Q: The target is a DUF3786 domain-containing protein from Chloroflexota: MGLKDKKLVNLQEIEGAVSPHTRQIDMALKTRKEALEYVADVPKLAEFIGGKAESLGIGEDWAISKEIFPGVQVFFIFNRADDEFPSNLRVLFSGDRIKLMKGEDLAGFVILYVIHMLRYVRDSNPGKQLPEVCYRV

The starting binder is an antibody Fv, numbered sequentially along each chain: VH: QVQLVQSGAEVKKPGASVKVSCKAFGYTFTKHFIHWVRQAPGQGLEWVGWIRPKDGDTRYAQKFQGRVTMTRDTSISTAYMELSRLRSDDTAVYYCARPYGRNTIYFDSWGQGTMVTVSS VL: DIQMTQSPSSVSASVGDRVTIACQASQYIDNELNWYQQRPGKAPQLLIYAANTLHSGVPSRFSGSGSGTDFTLTINSLQPEDFATYYCQQGFISPVTFGGGTKLEIK

Modelled complex:
């Protein structure tokens, strides 16, 4: 069984049409996504947060899955900036136990692991001037 | 200028195999997935699978699992799709396409298509 | 897999008409819905990505709207070159999936 075959959903699919925690997640990702441009070794980032590098086939530069609760995974999906677009970070969820999680808790785990990724960025880039958010971890 | 150039039309008997090529120009081949999409005459678009050229990882639609193999040769920026045990309902135009995008994957470049005809 | 339901399957219209085509996803896909035009014998061509963003070179008479599960493509003031088949496609997750198509025919 591969994670590539898992149904991936956004928070709105979990919380319903009124998804009060979608904005919370979006803001946390928006303020931190540019720091992830400094990741050179994606497998090592995945290992650092206790997750797994993934191939999703949706145009991503990289994706990392993390089991945040038994039967519940979060997928972090990143695209690097280029001439046309700024960098982008988004999350999707998977797992047969998603319904056991509150949207508030899912948002909390997303923020926790994004911050953990920023710790990796800080630790793996000594001597570089990084985005300010990397120093508030 | 991004361009995908596919191999020419094929006529096959039932039970045979076909291998279609897709050569990429105008971008770094290993930075983008290649998707394969087919279209039977008068029908809609059907996703077959993707390959990641960087490492050769693949994913196939369940319908084609066990009959399709996608490969690539990074030295010549070329992706391949091989379909085995052909049936008459495999008659279609086969397209390769390059995904692009940030918040959504979209196909900004398509090959010209390869007609595969399976007839007895 | 995300099922894309496109309607109508065909529509007859005259030059100058306004046409709308609907597309519905079987789950929430944010704004990750794309539209393609396909002329007979040609590969599909991208018209609109991310629900409402026109691809480079696409005439302004084309527009897209919607988010979540329900999306529309609108063609204002139909031109002779617009008679083609139109497909929606979700780009939210793999496997990417397409609507069944809408054939736009001249009345």
């Amino acid at each position: 069984m591969g994670l590539k075959d898992k149904k991936l959903v956004n928070l709105q699919e979990i919380e319903g049409a009124v998804s009060p925690h979608t904005r919370q997640i979006d803001m946390a990702l928006k303020t931190r996504k540019e720091a992830l441009e400094y990741v050179a070794d994606v497998p090592k980032l995945a290992e650092f947060i206790g997750g797994k590098a993934e191939s999703l086939g949706i145009g991503e530069d990289w994706a990392i899955s993390k089991e945040i609760f038994p039967g519940v995974q979060v997928f972090f999906i990143f695209n690097r900036a280029d001439d046309e677009f700024p960098s982008n970070l988004r999350v999707l969820f998977s797992g047969d136990r998603i319904k056991l999680m509150k949207g508030e808790d899912l948002a909390g785990f997303v923020i926790l692991y994004v911050i953990h990724m920023l710790r990796y960025v800080r630790d793996s880039n000594p001597g570089k001037q990084l985005p300010e958010v990397c120093y508030r971890v | 200028q991004v361009q995908l150039v596919q191999s020419g039309a094929e006529v096959k008997k039932p039970g045979a195999s076909v291998k279609v090529s897709c050569k990429a120009f105008g971008y770094t081949f290993t930075k983008h997935f290649i998707h394969w999409v087919r279209q039977a005459p008068g029908q809609g678009l059907e996703w077959v699978g993707w390959i990641r050229p960087k490492d050769g990882d693949t994913r196939y639609a369940q319908k084609f699992q066990g009959r399709v193999t996608m490969t690539r040769d990074t030295s010549i920026s070329t992706a391949y799709m091989e379909l085995s045990r052909l049936r008459s309902d495999d008659t279609a135009v086969y397209y390769c396409a390059r995904p692009y995008g940030r918040n959504t994957i979209y196909f900004d470049s398509w090959g010209q298509g390869t007609m595969v005809t399976v007839s007895s | 897999d995300i099922q894309m339901t496109q309607s109508p399957s065909s529509v007859s219209a005259s030059v100058g008409d306004r046409v709308t085509i609907a597309c519905q996803a079987s789950q929430y896909i944010d704004n990750e819905l794309n539209w393609y035009q396909q002329r007979p014998g040609k590969a599909p061509q991208l018209l609109i990505y991310a629900a409402n963003t026109l691809h480079s070179g696409v005439p302004s008479r084309f527009s897209g709207s919607g988010s979540g599960t329900d999306f529309t493509l609108t063609i204002n003031s139909l031109q002779p070159e617009d008679f083609a088949t139109y497909y929606c496609q979700q780009g939210f997750i793999s496997p990417v999936t397409f609507g069944g198509g809408t054939k736009l025919e001249i009345k």

Where do they meet?

A: The site spans the target's N-terminal region, its Glu54 to Glu60 loop, and the strands and loop between Ile77 and Leu92. All structures and outcomes here are computed, and only experiments could confirm them.

Q: The first trial is heavy-chain I105V, in CDR-H3, where isoleucine rests against target Ile58. What happens?

A: It ranks far lower than the start, with no reliable binding pose. Valine is just one carbon smaller, so this hydrophobic contact may depend on isoleucine's reach.

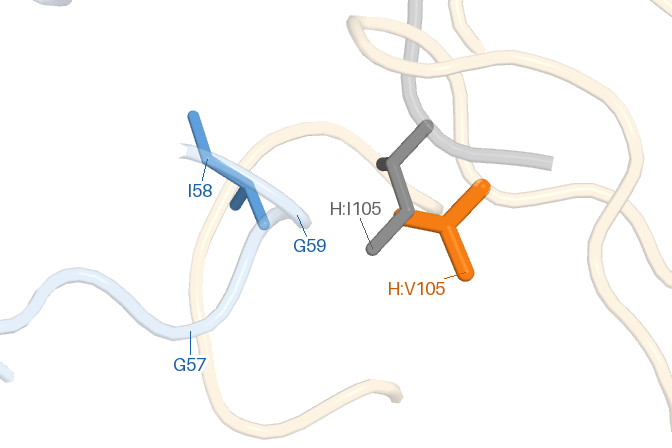
Heavy-chain I105V beside target Gly57, Ile58 and Gly59, with the old side chain gray, the new one orange and target residues blue. The close-ups each come from a single predicted structure, whose polar contacts are dashed; the description keeps to bonds found in a majority of the models.

Q: Heavy-chain Arg52, in CDR-H2, hydrogen-bonds to target Ser55. How does R52K fare?

A: Far lower in rank, and its placement is uncertain. Lysine keeps the positive charge, which suggests that arginine's flat, branched tip matters.

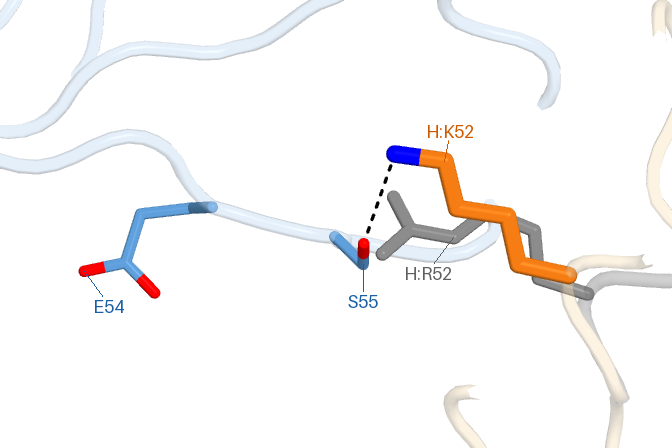
Heavy-chain R52K near target Glu54 and Ser55.

Q: And heavy-chain R52Y, at that same contact?

A: That also ranks far lower, without a dependable pose. Tyrosine can hydrogen-bond, but its rigid ring probably cannot follow arginine's path to target Ser55.

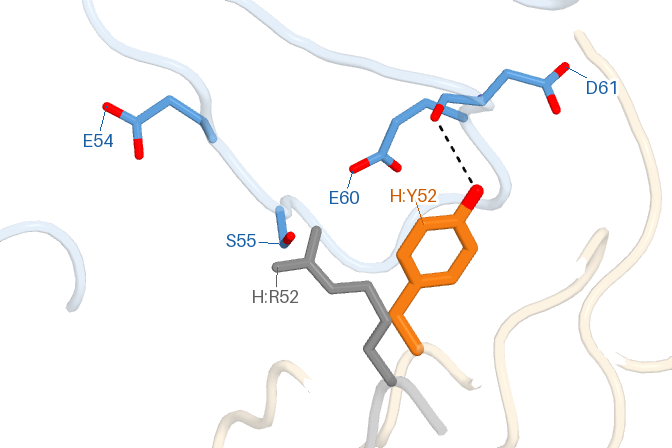
Heavy-chain R52Y with target Glu54, Ser55, Glu60 and Asp61.

Q: What about light-chain D30T, in CDR-L1, where aspartate hydrogen-bonds to target Asn10?

A: The variant ranks far lower and has no clear docking position. Threonine's shorter, neutral side chain may be a poorer partner for the asparagine amide.

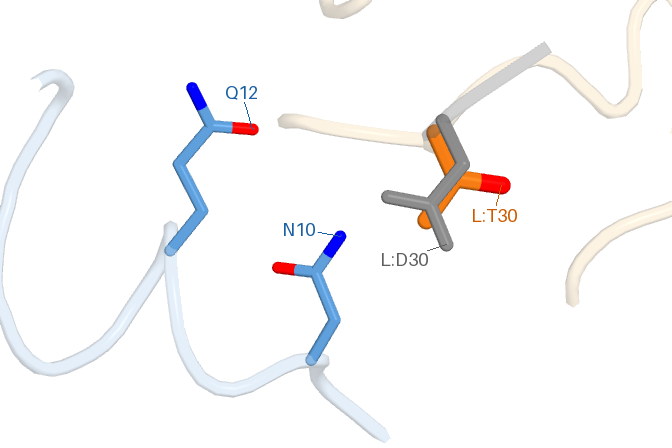
Light-chain D30T overlaid on the earlier pose, near target Asn10 and Gln12.

Q: Nearby, light-chain Tyr28 lies against target Gln12, Glu13 and Ala17, and its backbone hydrogen-bonds to Glu13. What does Y28T do?

A: It drops the design far lower, leaving the pose unresolved. Threonine could still make a backbone bond, so losing the ring's broad surface is the likelier cause.

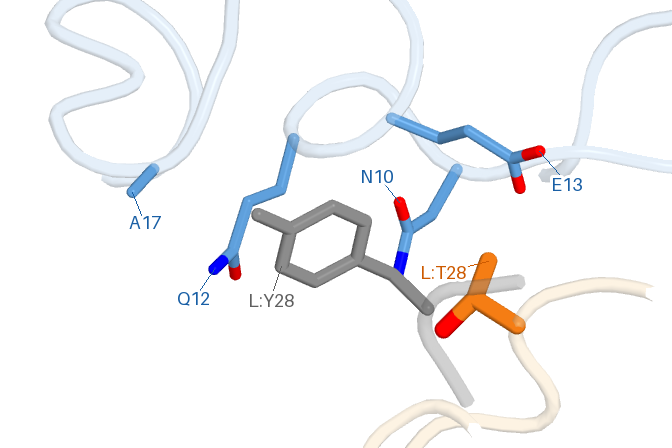
Light-chain Y28T among target Asn10, Gln12, Glu13 and Ala17.

Q: Next is heavy-chain D57E + light-chain S94D. The CDR-H2 aspartate forms a salt bridge with target Lys4 and hydrogen-bonds to Ser55; the CDR-L3 serine grazes target Leu56, Gly57 and Ile58. The result?

A: The pair ranks far lower, with no trustworthy pose. Glutamate may overshoot its partners, or the new aspartate may bury a charge against uncharged residues; this trial cannot separate the two.

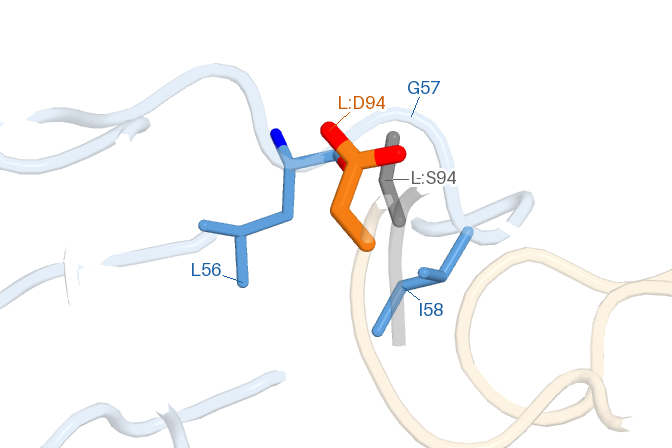
Light-chain S94D superimposed on the earlier pose, beside target Leu56, Gly57 and Ile58.

Q: Consider heavy-chain R102L + light-chain Y49D. The CDR-H3 arginine contacts target Asn79, Phe85 and Asn88, hydrogen-bonds to the Arg80 and Pro86 backbones, and pairs with Asp82. The framework tyrosine only brushes target Phe85.

A: Together they rank far lower, and no convincing complex emerges. Leucine cannot replace arginine's polar bonds, a plausible cause, though the light-chain change could contribute.

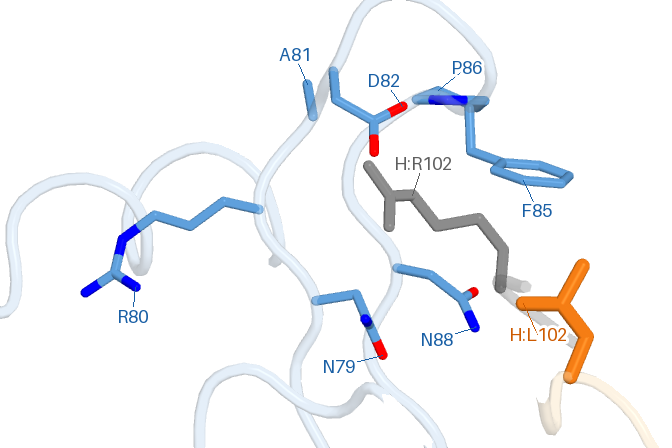
Heavy-chain R102L with target residues including Asn79, Asp82, Phe85 and Asn88.

Q: What of heavy-chain W50S+R52Q? In CDR-H2, the tryptophan covers target Ser55, Leu56 and Gly57, and the arginine bonds to Ser55.

A: This ranks far lower, with the pose in doubt, so the start remains the current lead. Serine probably leaves the target loop uncovered, but the earlier heavy-chain Arg52 trials suggest that losing arginine could suffice.

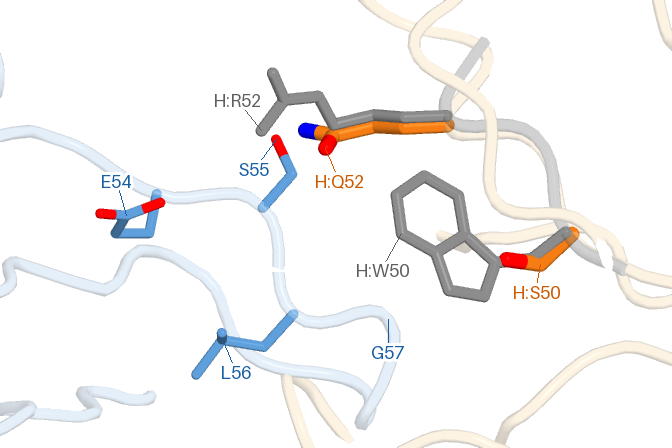
Heavy-chain W50S+R52Q placed on the earlier pose, along target Glu54 to Gly57.

Q: Now take heavy-chain F33Y + light-chain E32Y. The CDR-H1 phenylalanine sits against target Gly57 and Glu60, and the CDR-L1 glutamate forms a salt bridge with target Arg90.

A: The design ranks higher and becomes the current lead. Heavy-chain Tyr33 still rests on target Gly57 and adds hydrogen bonds to its backbone and to Glu60. Light-chain Tyr32 lies against target Arg90, replacing the salt bridge. Elsewhere, heavy-chain Ile105 gains contact with target Gly57, while heavy-chain Tyr100 loses its hydrogen bond to target Asp82. Adding a hydroxyl while keeping the ring plausibly suits the loop's polar groups, but either change could be responsible.

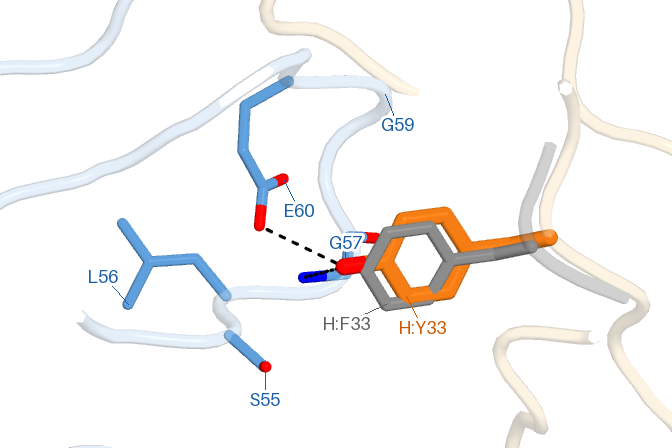
Heavy-chain F33Y by the target loop containing Gly57 and Glu60.

Q: What if heavy-chain Y33R replaces that new tyrosine, with its bonds to target Gly57 and Glu60?

A: It ranks far lower than the current lead and cannot be placed reliably. Although arginine could pair with the glutamate, this position seems to need an aromatic ring.

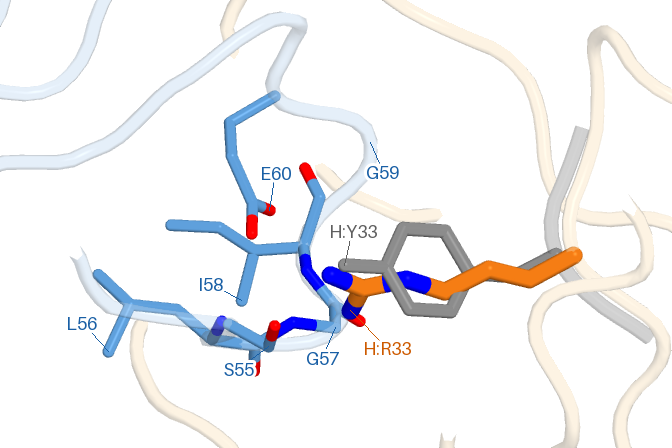
Heavy-chain Y33R overlaid on the earlier pose, along target Ser55 to Glu60.

Q: How about heavy-chain N103D + light-chain F92Y? The CDR-H3 asparagine nestles against target Ile77 and Arg90, hydrogen-bonding with both and with Asn79. The CDR-L3 phenylalanine touches target Val9, Asn10, Arg90 and Leu92, and its backbone bonds to Arg90.

A: The ranking is far lower, and the pose unsettled. Aspartate's side chain cannot donate a hydrogen bond to the target's Ile77 backbone, and the added tyrosine hydroxyl may fit poorly. Either could explain it.

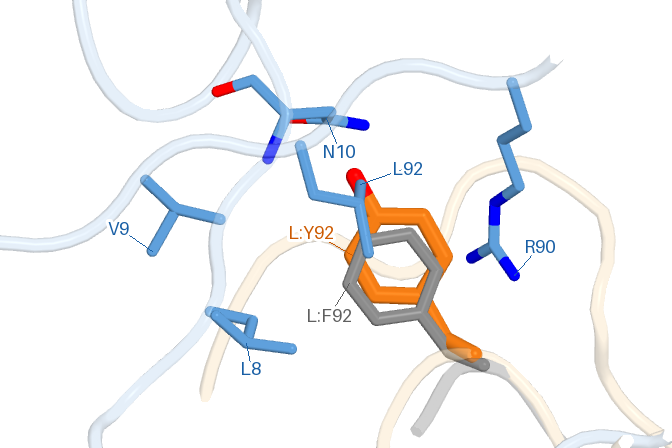
Light-chain F92Y set on the earlier pose, near target Val9, Asn10, Arg90 and Leu92.

Q: And heavy-chain G101N + light-chain Q27Y? The CDR-H3 glycine just skims target Gly59; the CDR-L1 glutamine hydrogen-bonds to the backbone of target Leu8.

A: That combination ranks far lower, with no credible binding arrangement. CDR-H3 may need glycine's flexibility, or tyrosine may forfeit the glutamine's bond.

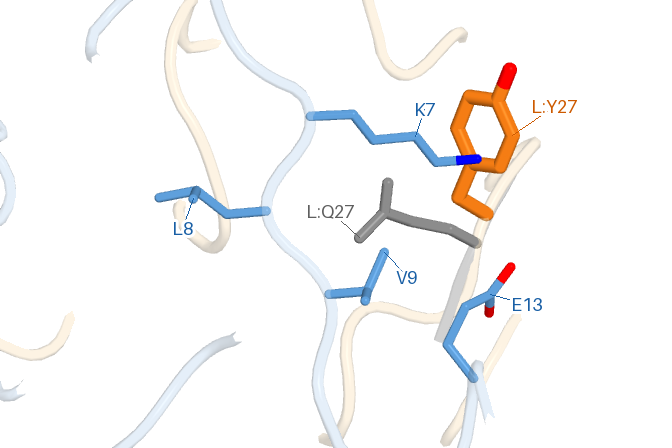
Light-chain Q27Y mapped onto the earlier pose, with target Lys7, Leu8, Val9 and Glu13.

Q: Heavy-chain Tyr100, in CDR-H3, has no consistent target contact in the current lead. What comes of Y100R?

A: It ranks higher and is carried forward. The arginine forms a salt bridge with target Glu84, although a backbone hydrogen bond from heavy-chain Thr58 to target Lys4 disappears. A long, positive side chain likely suits this acidic loop.

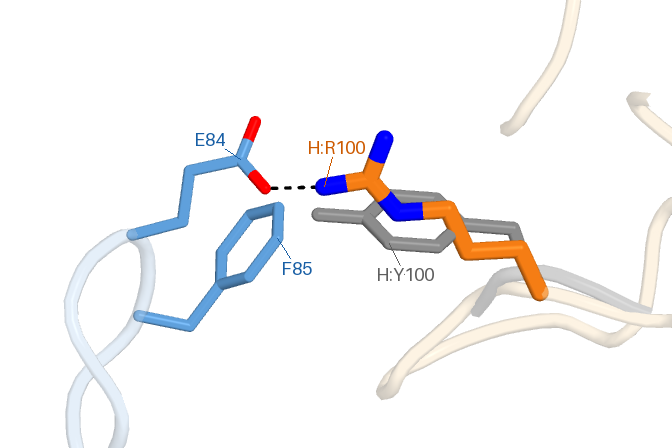
Heavy-chain Y100R beside target Glu84 and Phe85.

Q: What about heavy-chain P99V + light-chain I93V? The CDR-H3 proline has no stable target contact, and the CDR-L3 isoleucine leans on target Leu8.

A: This pair ranks far higher, and both changes join the current lead. Heavy-chain Val99 only grazes target Gly57 to Gly59, and light-chain Val93 stays against target Leu8. Heavy-chain Tyr33 gains hydrogen bonding to the target's Leu56 and Gly57 backbones, while heavy-chain Arg52 trades its bond to target Ser55 for packing. Heavy-chain Arg59 loses its bond to the target's Lys4 backbone, and heavy-chain Arg102 its packing against target Asn79. These contacts do not readily explain so large a gain. Removing proline may let CDR-H3 settle differently, but neither change is tested alone.

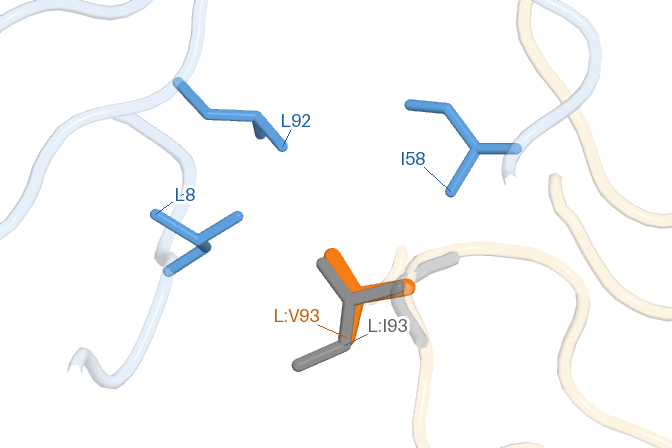
Light-chain I93V with target Leu8, Ile58 and Leu92.

Q: Light-chain Phe92 now contacts target Val9, Asn10 and Leu92, with a backbone bond to Arg90. How does F92Q compare?

A: It ranks about level, so the current lead keeps phenylalanine. Glutamine hydrogen-bonds to target Asn10 and still touches Leu92, and the light-chain Tyr28 backbone gains a bond to target Asn10. Polar contacts apparently offset the lost ring.

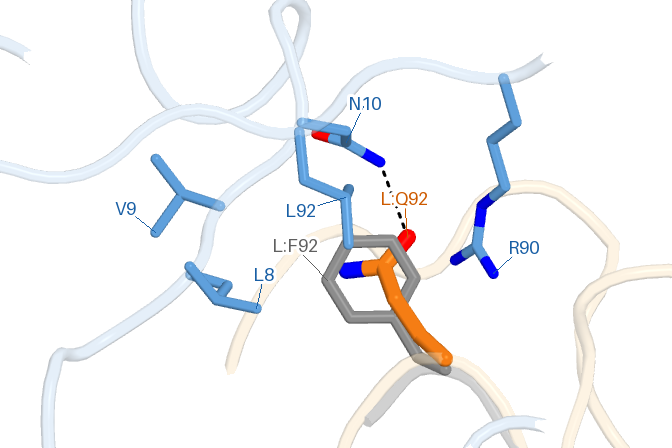
Light-chain F92Q amid target Leu8, Val9, Asn10, Arg90 and Leu92.

Q: Which design is best overall?

A: The one with heavy-chain F33Y+P99V+Y100R and light-chain E32Y+I93V. It ranks far higher than the start and has a confidently predicted interface. Its sequence is: VH: QVQLVQSGAEVKKPGASVKVSCKAFGYTFTKHYIHWVRQAPGQGLEWVGWIRPKDGDTRYAQKFQGRVTMTRDTSISTAYMELSRLRSDDTAVYYCARVRGRNTIYFDSWGQGTMVTVSS VL: DIQMTQSPSSVSASVGDRVTIACQASQYIDNYLNWYQQRPGKAPQLLIYAANTLHSGVPSRFSGSGSGTDFTLTINSLQPEDFATYYCQQGFVSPVTFGGGTKLEIK

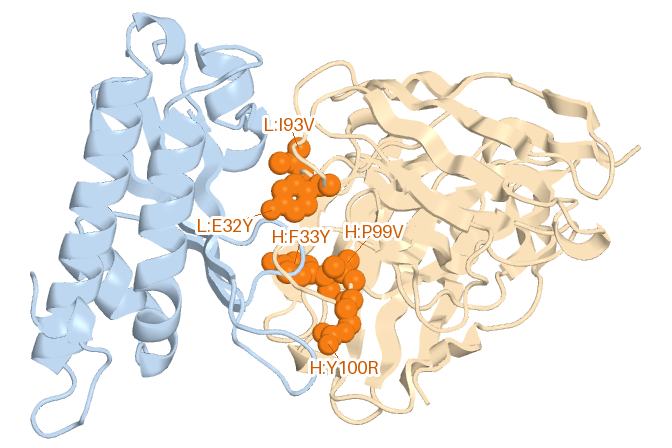
The final complex, with the target pale blue, the binder pale orange and side chains that differ from the start as orange spheres.

Q: What does this target want from a binder?

A: Around the target's Ser55 to Glu60, the predictions favor aromatic rings at heavy-chain Tyr33 and probably Trp50, arginine at heavy-chain position 52, and the full reach of heavy-chain Ile105. Target Asp82 and Glu84 suit a positive partner, heavy-chain Arg100, while heavy-chain Arg102 and Asn103 hydrogen-bond to the neighboring strands. The target's N-terminal region favors light-chain Tyr28's ring and Asp30's carboxylate. Light-chain position 92 accepts phenylalanine or glutamine. Heavy-chain Val99 and light-chain Val93 are supported only as a pair, as is the gain from the two new tyrosines.

The predictions argue against trimming light-chain Tyr28 or heavy-chain Ile105, and against choosing by charge alone, as with heavy-chain R52K or Y33R. At these contacts, shape appears to matter as much as chemistry.